The target is an FHA domain-containing protein from Propionibacteriaceae, possibly a single domain of it.

Target sequence: MRKADATKWVAEIWIDPDWHAAQGGPDQLPSPGQPVIVGLRKDTVVIGRSSSSGKPDIDLVTDSGVSRRQSSLVTDGRRWFVEDLGSANGTYVSRVDASIPDTPISGRVEVSHHDRILVGSWTRIVVRPALLQESNL

Starting minibinder sequence: SPDEARERRLRRAIRRYRRRLRRLNREIIAVERKLAAVAGVPALARQVRRYLAEHQRLLFEIARTQSRLHIAQVRLAE

Co-folded model of the target and the binder:
């Protein structure tokens, strides 16, 4: 059986020291390092922090500034969009060459290659096509 | 004045960082496209390793340049 050649997508989850500094909160910054890579397997992907009552699709359990229901990523098959789910601290989006924004998003915002989604105390998320070795994530 | 000279240097640095980020973004997208092209490439191992290394380099160069851009913008804003 021939497999479909549909584009697969991942989220890179980064610890962002500049976002952390801009937030000014009390949380200690973890050591930055390699990003965590998460496969995007659904048309709607919930980002948040797990609790006894449930677990999001992307679980940012170590960032206490992230709400249980923080944001959703939604795709139409070609594009990805992010929407805030009523989070305590808001969801922010910046283009690759822009400053860290002062104002959280309102409504649904398209994110393209290497736009930054900024949430919580230090978390940066980037959506991009999967690399060859990431196709099974 | 020294303050005006400092601001001009920061603005120039910000413009250079933004241009570099736009270039790096085009480069990493191009590498991603090459890595996504699975079919019809029979001798992949060495070329795949080279492209994965380049992708990793570009990822960290983008992050580093974004940090430098942020620092310059903070300095300009007071």
């Amino acid at each position: 059986m021939r497999k479909a050649d549909a584009t697969k997508w991942v989220a890179e989850i980064w610890i962002d020291p500049d976002w952390h500094a801009a937030q000014g909160g009390p949380d200690q910054l973890p050591s930055p390092g390699q990003p965590v890579i998460v496969g995007l397997r659904k048309d709607t992907v919930v980002i948040g922090r797990s609790s006894s009552s449930g677990k999001p699709d992307i679980d940012l359990v170590t960032d206490s500034g992230v709400s249980r229901r923080q944001s959703s990523l939604v795709t139409d098959g070609r594009r990805w969009f992010v929407e805030d789910l009523g989070s305590a601290n808001g969801t922010y989006v910046s283009r690759v060459d822009a400053s860290i924004p002062d104002t959280p998003i309102s409504g649904r915002v398209e994110v393209s290659h290497h736009d930054r989604i900024l949430v919580g105390s230090w978390t940066r998320i980037v959506v991009r096509p999967a690399l060859l070795q990431e196709s099974n994530l | 004045s020294p303050d005006e000279a400092r601001e001009r240097r920061l603005r120039r640095a910000i413009r250079r960082y933004r241009r570099r980020l736009r270039r790096l973004n085009r480069e990493i997208i191009a590498v991603e496209r090459k890595l996504a092209a699975v079919a019809g490439v029979p001798a992949l191992a060495r070329q795949v390793r080279r492209y994965l290394a380049e992708h990793q380099r570009l990822l960290f160069e983008i992050a580093r340049t974004q940090s430098r851009l942020h620092i310059a913008q903070v300095r300009l804003a007071e």

All structures here are computed, and every statement about better or worse binding rests on a prediction of the interface, not on a measurement.

## Step 1: L21I

L21, in the binder's first helix, rests against D97 in a target loop. Swapped for isoleucine, it yields a design that comes out behind the starting sequence in the prediction. I21 still meets target D97 and also reaches V96, so lost contact does not explain the result.

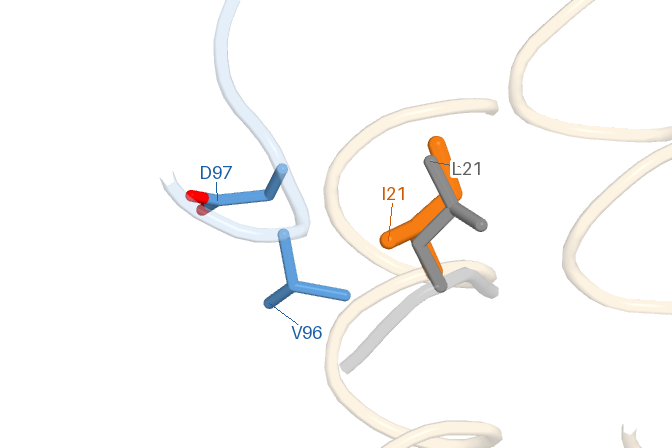
L21I beside target V96 and D97, with the old side chain in gray, the new one in orange and target residues in blue. Only one of the repeated predictions is pictured each time, with dashes for its possible hydrogen bonds; the description keeps to bonds found in a majority of the models.

## Step 2: Q56Y+S67T

Both positions lie in the second helix, where Q56 hydrogen-bonds to target Q34 and S67 to target D18. The variant is inferior by the score. Y56 only grazes Q34, while T67 keeps its hydrogen bond and sits more closely against D18. The lost bond to Q34 is a plausible cost, but the two swaps are not separated.

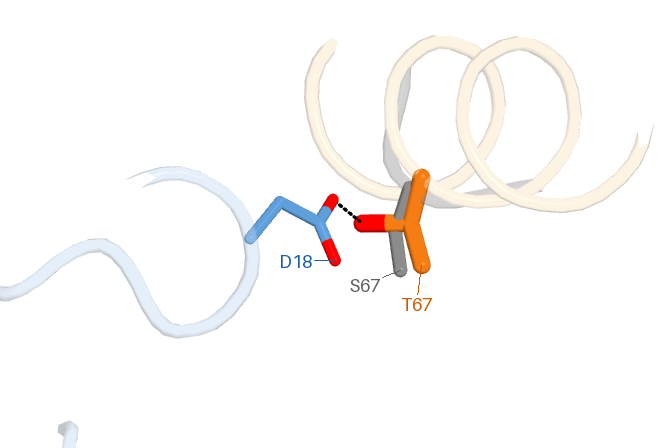
S67T next to target D18.

## Step 3: R18K+S67T

Binder R18, in the first helix, donates a hydrogen bond to the backbone of target D97, and S67 bonds to target D18. This pair comes out behind in the prediction. The shorter K18 hardly reaches D97, and T67 again holds its bond. Either the weaker contact or threonine's extra methyl group could be responsible.

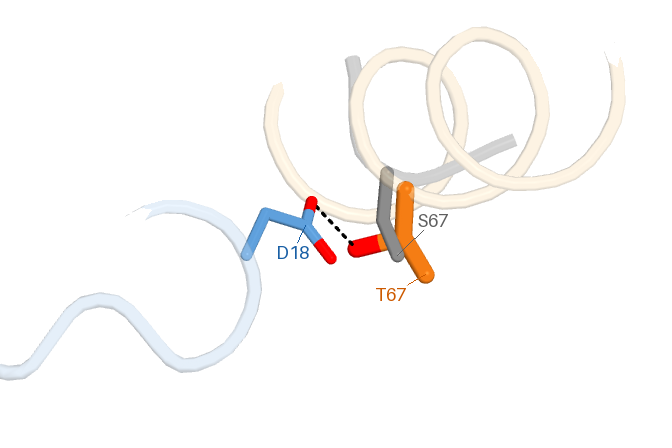
The S67T swap with target D18.

## Step 4: R18L

Leucine alone replaces the arginine that bonds to the backbone of target D97. By the score, the result is far inferior to the parent sequence. No reliable bound arrangement emerges. Leucine has neither a side-chain hydrogen-bond donor nor a positive charge, which probably makes it a poor neighbor for this acidic loop residue.

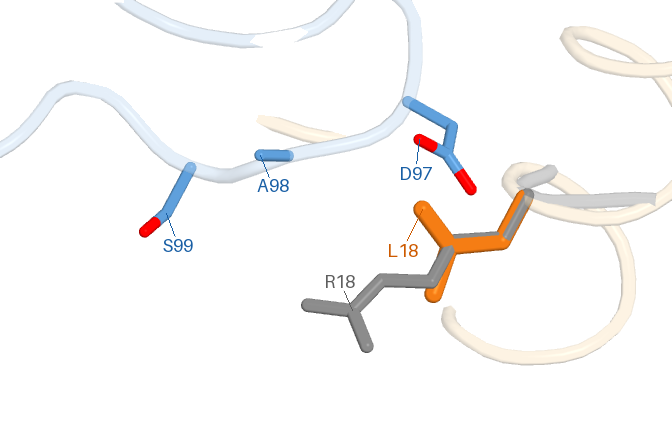
R18L near target D97, A98 and S99, with the variant overlaid on the parent's pose.

## Step 5: I28S+V38Y

In the first helix, I28 leans on target H114, while V38 has no consistent partner. The prediction puts the variant about level with the parent sequence, which is retained. S28 hydrogen-bonds to H114, and Y38 makes no lasting contact. Binder I62 also meets H114, but the bonds from binder E32 to H114 and from Q56 to target Q34 disappear. Gains and losses may roughly cancel.

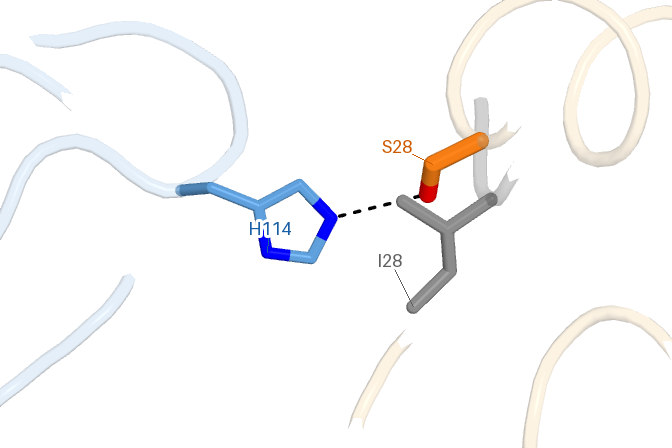
I28S beside target H114.

## Step 6: N25K+I29A

These first-helix residues lie a turn apart, N25 against target V96 and I29 against target H113. The double swap comes out far behind in the prediction. The model cannot place the binder with confidence. Lysine may be too long for the space by V96, or alanine too small to cover H113.

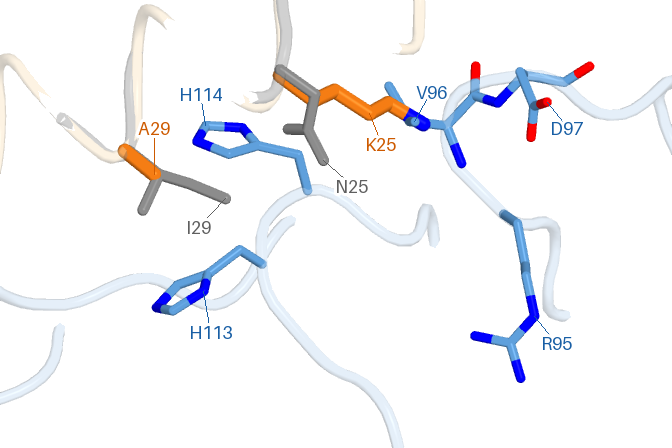
N25K+I29A overlaid on the parent's pose, with target V96, D97, H113 and H114.

## Step 7: L21V+L59H

L21 contacts target D97, and L59, in the second helix, lies across the target strand carrying E12 and W14. Changing both leaves the design far inferior by the score. Its placement on the target is uncertain. Valine shortens one side chain and histidine replaces a flexible aliphatic chain with a polar ring, so either helix could lose its fit.

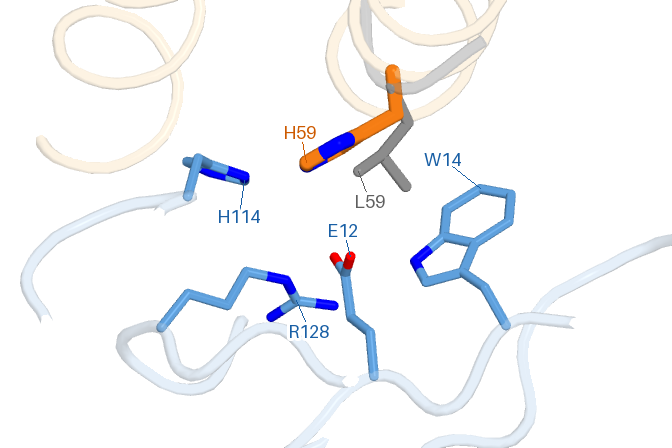
L59H overlaid on the parent's pose, among target E12, W14, H114 and R128.

## Step 8: R18V+R22L

Both arginines engage target D97, R18 through a backbone hydrogen bond and R22 through close contact and a salt bridge. In the prediction, the variant falls far behind. No dependable complex is modelled. Stripping positive charge from around D97 is the likely cause, although step 4 shows that losing R18 can be enough, leaving the share of R22L unknown.

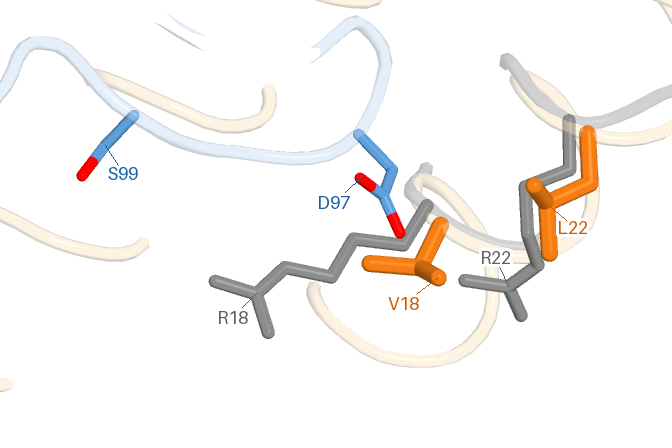
R18V+R22L with target D97 and S99.

## Step 9: N25S+H55D

N25 touches target V96, and H55, in the second helix, nestles against target R128 and L131. The score rates this combination far inferior. The binder has no well-defined position. Aspartate might seem a good partner for R128, but it removes the ring and places a charge beside nonpolar L131. A contribution from S25 cannot be excluded.

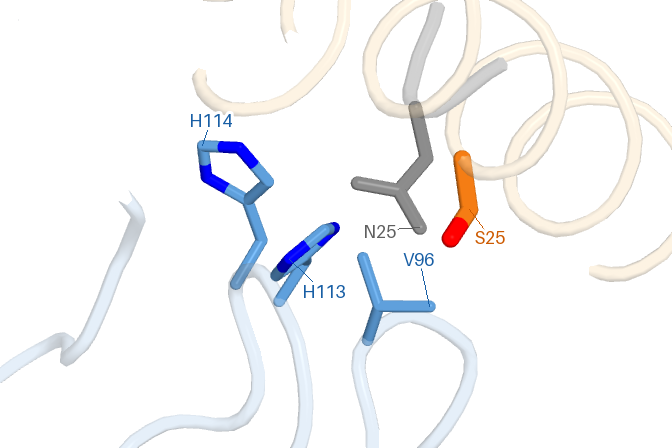
N25S near target V96, H113 and H114.

## Step 10: L52Q+H55D

L52 contacts target L131 and Q133, one turn from where H55 meets target R128 and L131. This variant also comes out far behind in the prediction. Again the complex is modelled without confidence. Both swaps make the surface facing L131 more polar. H55D is common to this step and the previous one, which makes it a suspect without isolating it.

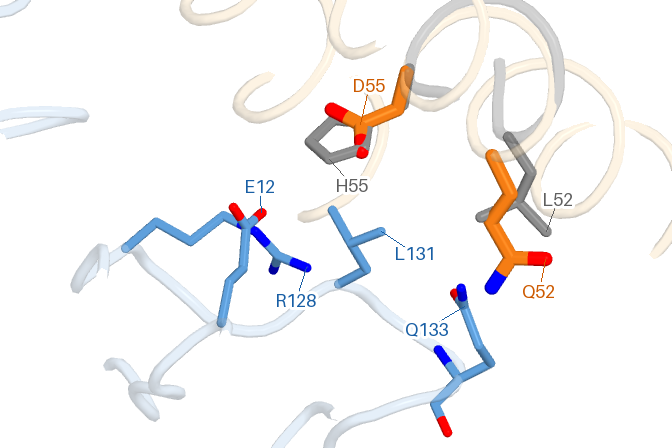
L52Q+H55D overlaid on the parent's pose, with target E12, R128, L131 and Q133.

## Step 11: A63P

A63, in the second helix, only brushes target R124. With proline there, the design is superior by the score and becomes the parent sequence. P63 sits against target W14, while binder L52 loses touch with target Q133. Proline usually strains a helix, but its ring pairs well with aromatic side chains. That contact, or a small adjustment of the helix, may explain the gain.

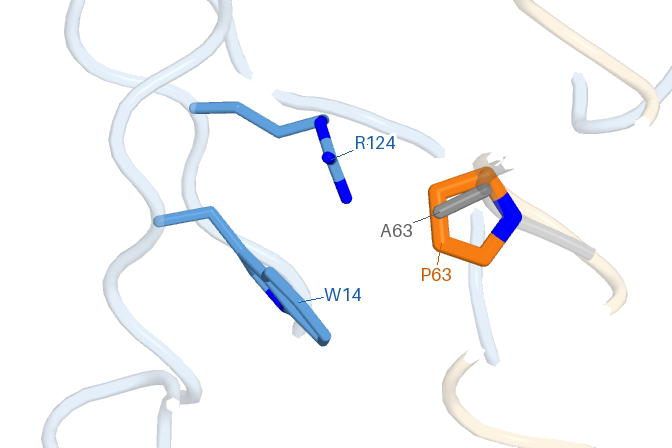
A63P with target W14 and R124.

## Step 12: E32D+A39K

In the current parent sequence, first-helix E32 hydrogen-bonds to target H114 and lies along R128, while A39 touches target L132. The variant comes out behind in the prediction. D32 loses both partners and only skims target P129 and L131, whereas K39 maintains contact with L132. Aspartate's shorter reach is the more evident explanation, though neither swap is tested alone.

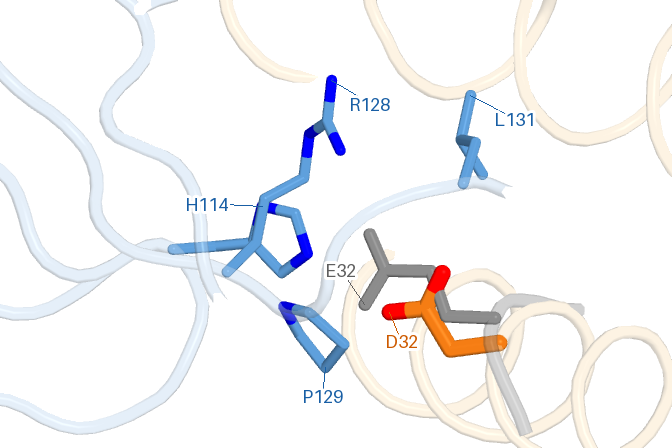
E32D among target H114, R128, P129 and L131.

## Step 13: I62E

I62, in the second helix, makes only marginal contact with target V96. Glutamate at this position is far inferior by the score. The prediction no longer settles on a credible complex. The charge may be poorly solvated near V96, or isoleucine may help hold the binder's helices together. A residue with little direct contact can evidently still matter.

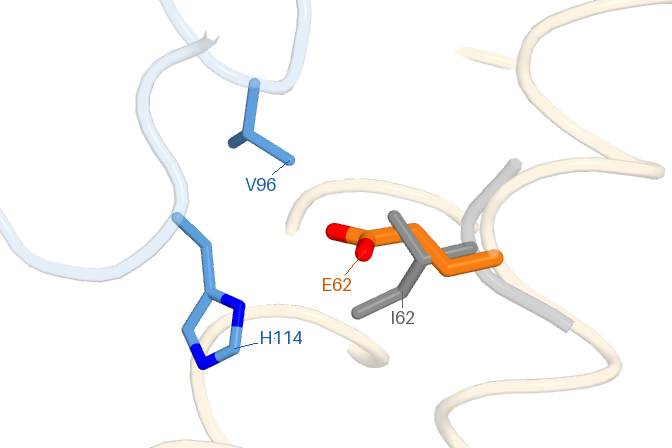
I62E overlaid on the parent's pose, near target V96 and H114.

## Step 14: P63A+S67T

P63, which rests on target W14, reverts to alanine, and threonine replaces the serine bonded to target D18. The design lands far behind the parent sequence in the prediction. A63 has no stable partner, and binder F60 loses its contacts with target W14 and Q34, although T67 keeps its bond. Undoing step 11 probably explains part of the drop. S67T may add to it, since each variant carrying it has trailed its parent.

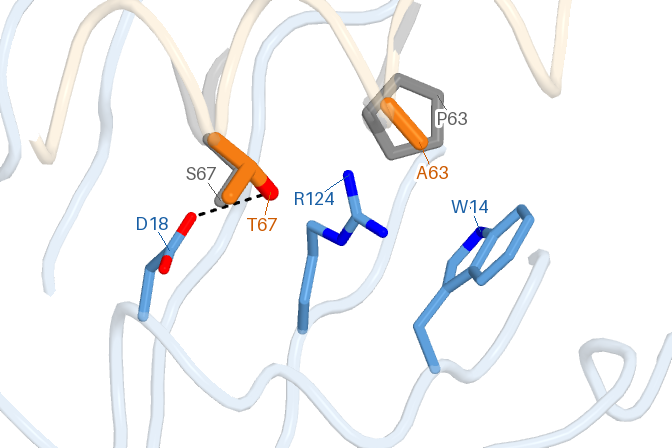
P63A+S67T with target W14, D18 and R124.

## Step 15: R18E+P63Y

Binder R18 now forms both a backbone hydrogen bond and a salt bridge with target D97, while P63 contacts target W14. The pair of swaps is far inferior by the score. E18 scarcely meets D97, and Y63 lies against target R124 instead of W14. Binder F60 loses target Q34, while binder V48 gains target L132. Repulsion from D97 and a ring too large for proline's place are both plausible causes.

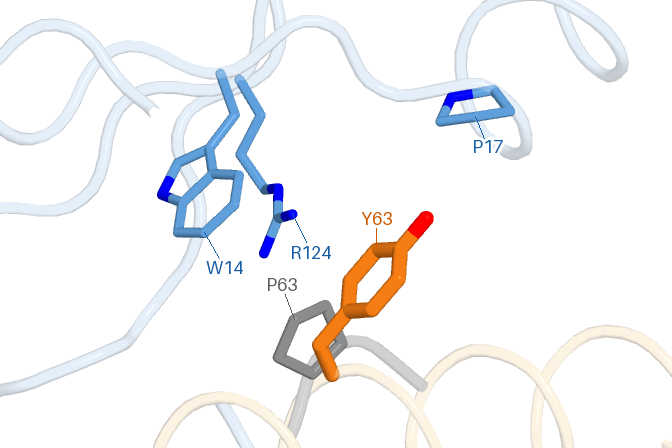
P63Y near target W14, P17 and R124.

## Step 16: V38I+L59K

V38 has no regular contact with the target, and L59 at this stage rests on target W14. The variant comes out ahead in the prediction, and both swaps enter the parent sequence. I38 remains without a steady partner, but K59 spans target E12, W14 and P35. Lysine's aliphatic stem can cover the tryptophan while its charge complements E12, apparently outweighing the like charge of nearby target R128. An indirect effect of I38 remains possible.

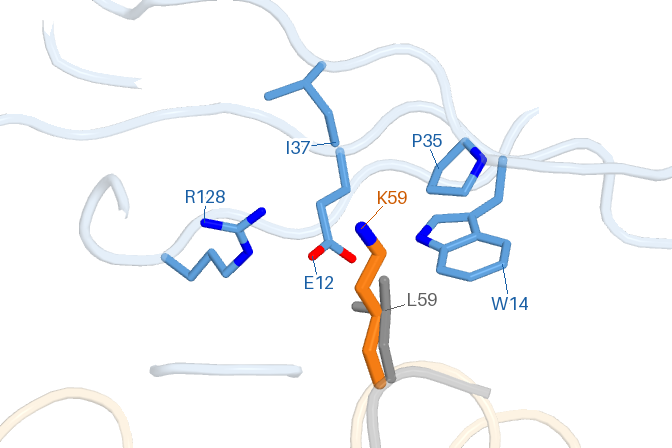
L59K among target E12, W14, P35, I37 and R128.

## Step 17: R18K+N25A

R18 holds target D97 through its hydrogen bond and salt bridge, and N25 lies against target V96. By the score this variant is superior, so both swaps are carried forward. K18 stays positive but has little contact with D97, and A25 preserves the contact with V96. Alanine favors helices and suits a nonpolar neighbor, so it may supply the gain, especially as R18K was part of an inferior pair in step 3. The two effects are not separated, however.

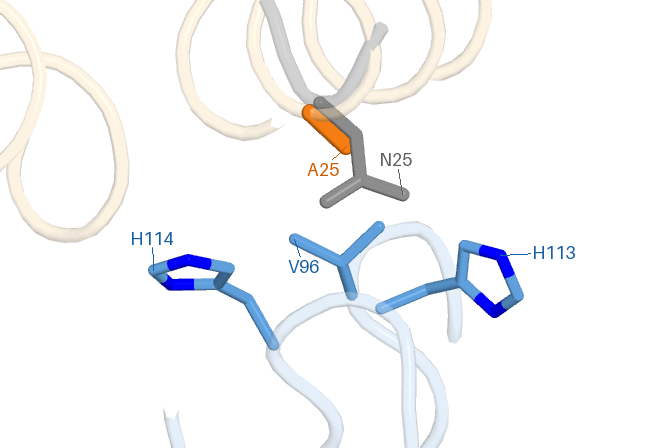
N25A with target V96, H113 and H114.

## Step 18: K18D+F60L

Binder K18 lightly touches target D97, and F60, in the second helix, lies against target W14 and Q34. The prediction places the variant far behind the parent sequence. The binder docks differently, with its new aspartate glancing off target Q34 and L60 against target L131. A negative charge facing D97 and the loss of the aromatic contact with W14 could each destabilize the earlier arrangement.

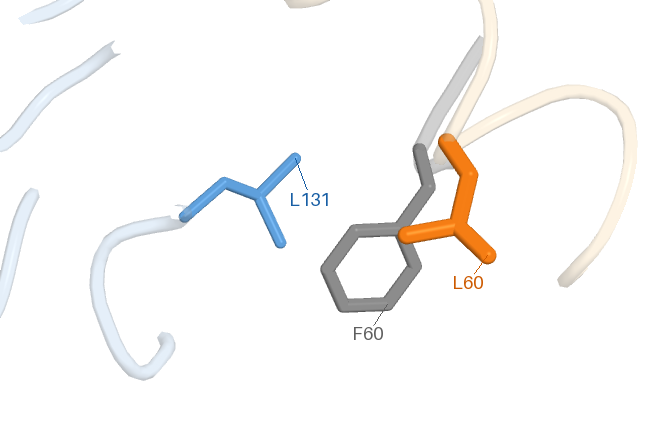
F60L beside target L131, with the parent binder overlaid on the variant's pose.

## Final design and target preferences

The best design is the one from step 17, carrying R18K+N25A+V38I+L59K+A63P. It comes out far ahead of the starting sequence in the prediction, and its interface is modelled with confidence.

Final sequence: SPDEARERRLRRAIRRYKRRLRRLAREIIAVERKLAAIAGVPALARQVRRYLAEHQRLKFEIPRTQSRLHIAQVRLAE

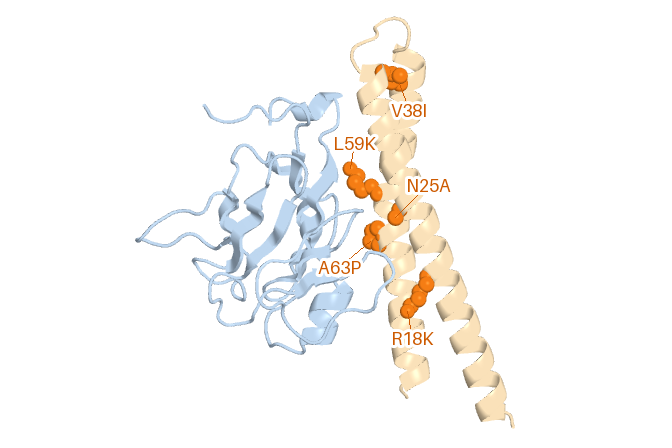
The final complex, with the target in pale blue, the binder in pale orange and side chains that differ from the start as orange spheres.

On the first helix, the predictions favor positive charge near target D97. Binder R22 supplies the salt bridge, and position 18 can be arginine or lysine, so its hydrogen bond appears dispensable. Leucine is preferred to isoleucine at 21, and a small alanine fits at 25 against target V96. I28 and I29 cover target H114 and H113, while glutamate at 32 has the length to reach H114 and R128.

On the second helix, the favored design surrounds target W14 with a long, positive K59 and an aromatic F60. Proline is preferred at 63, although its contact with W14 is not evident in the final model. L52 and H55 cover target L131, and the nonpolar I62 is worth keeping. Hydrogen bonds run from Q56 to target Q34, Q66 to the backbone of target V96, S67 to target D18 and Q73 to target S99, with H70 against target D18 and I100. Positions 66, 70 and 73 are never varied, so their requirements are untested.

The predictions argue most directly against leucine at 18 and glutamate at 62. Evidence from paired swaps also cautions against acidic residues at 18 or 55, shorter side chains at 29 or 32, histidine at 59, leucine at 60, tyrosine at 56 or 63, and threonine at 67.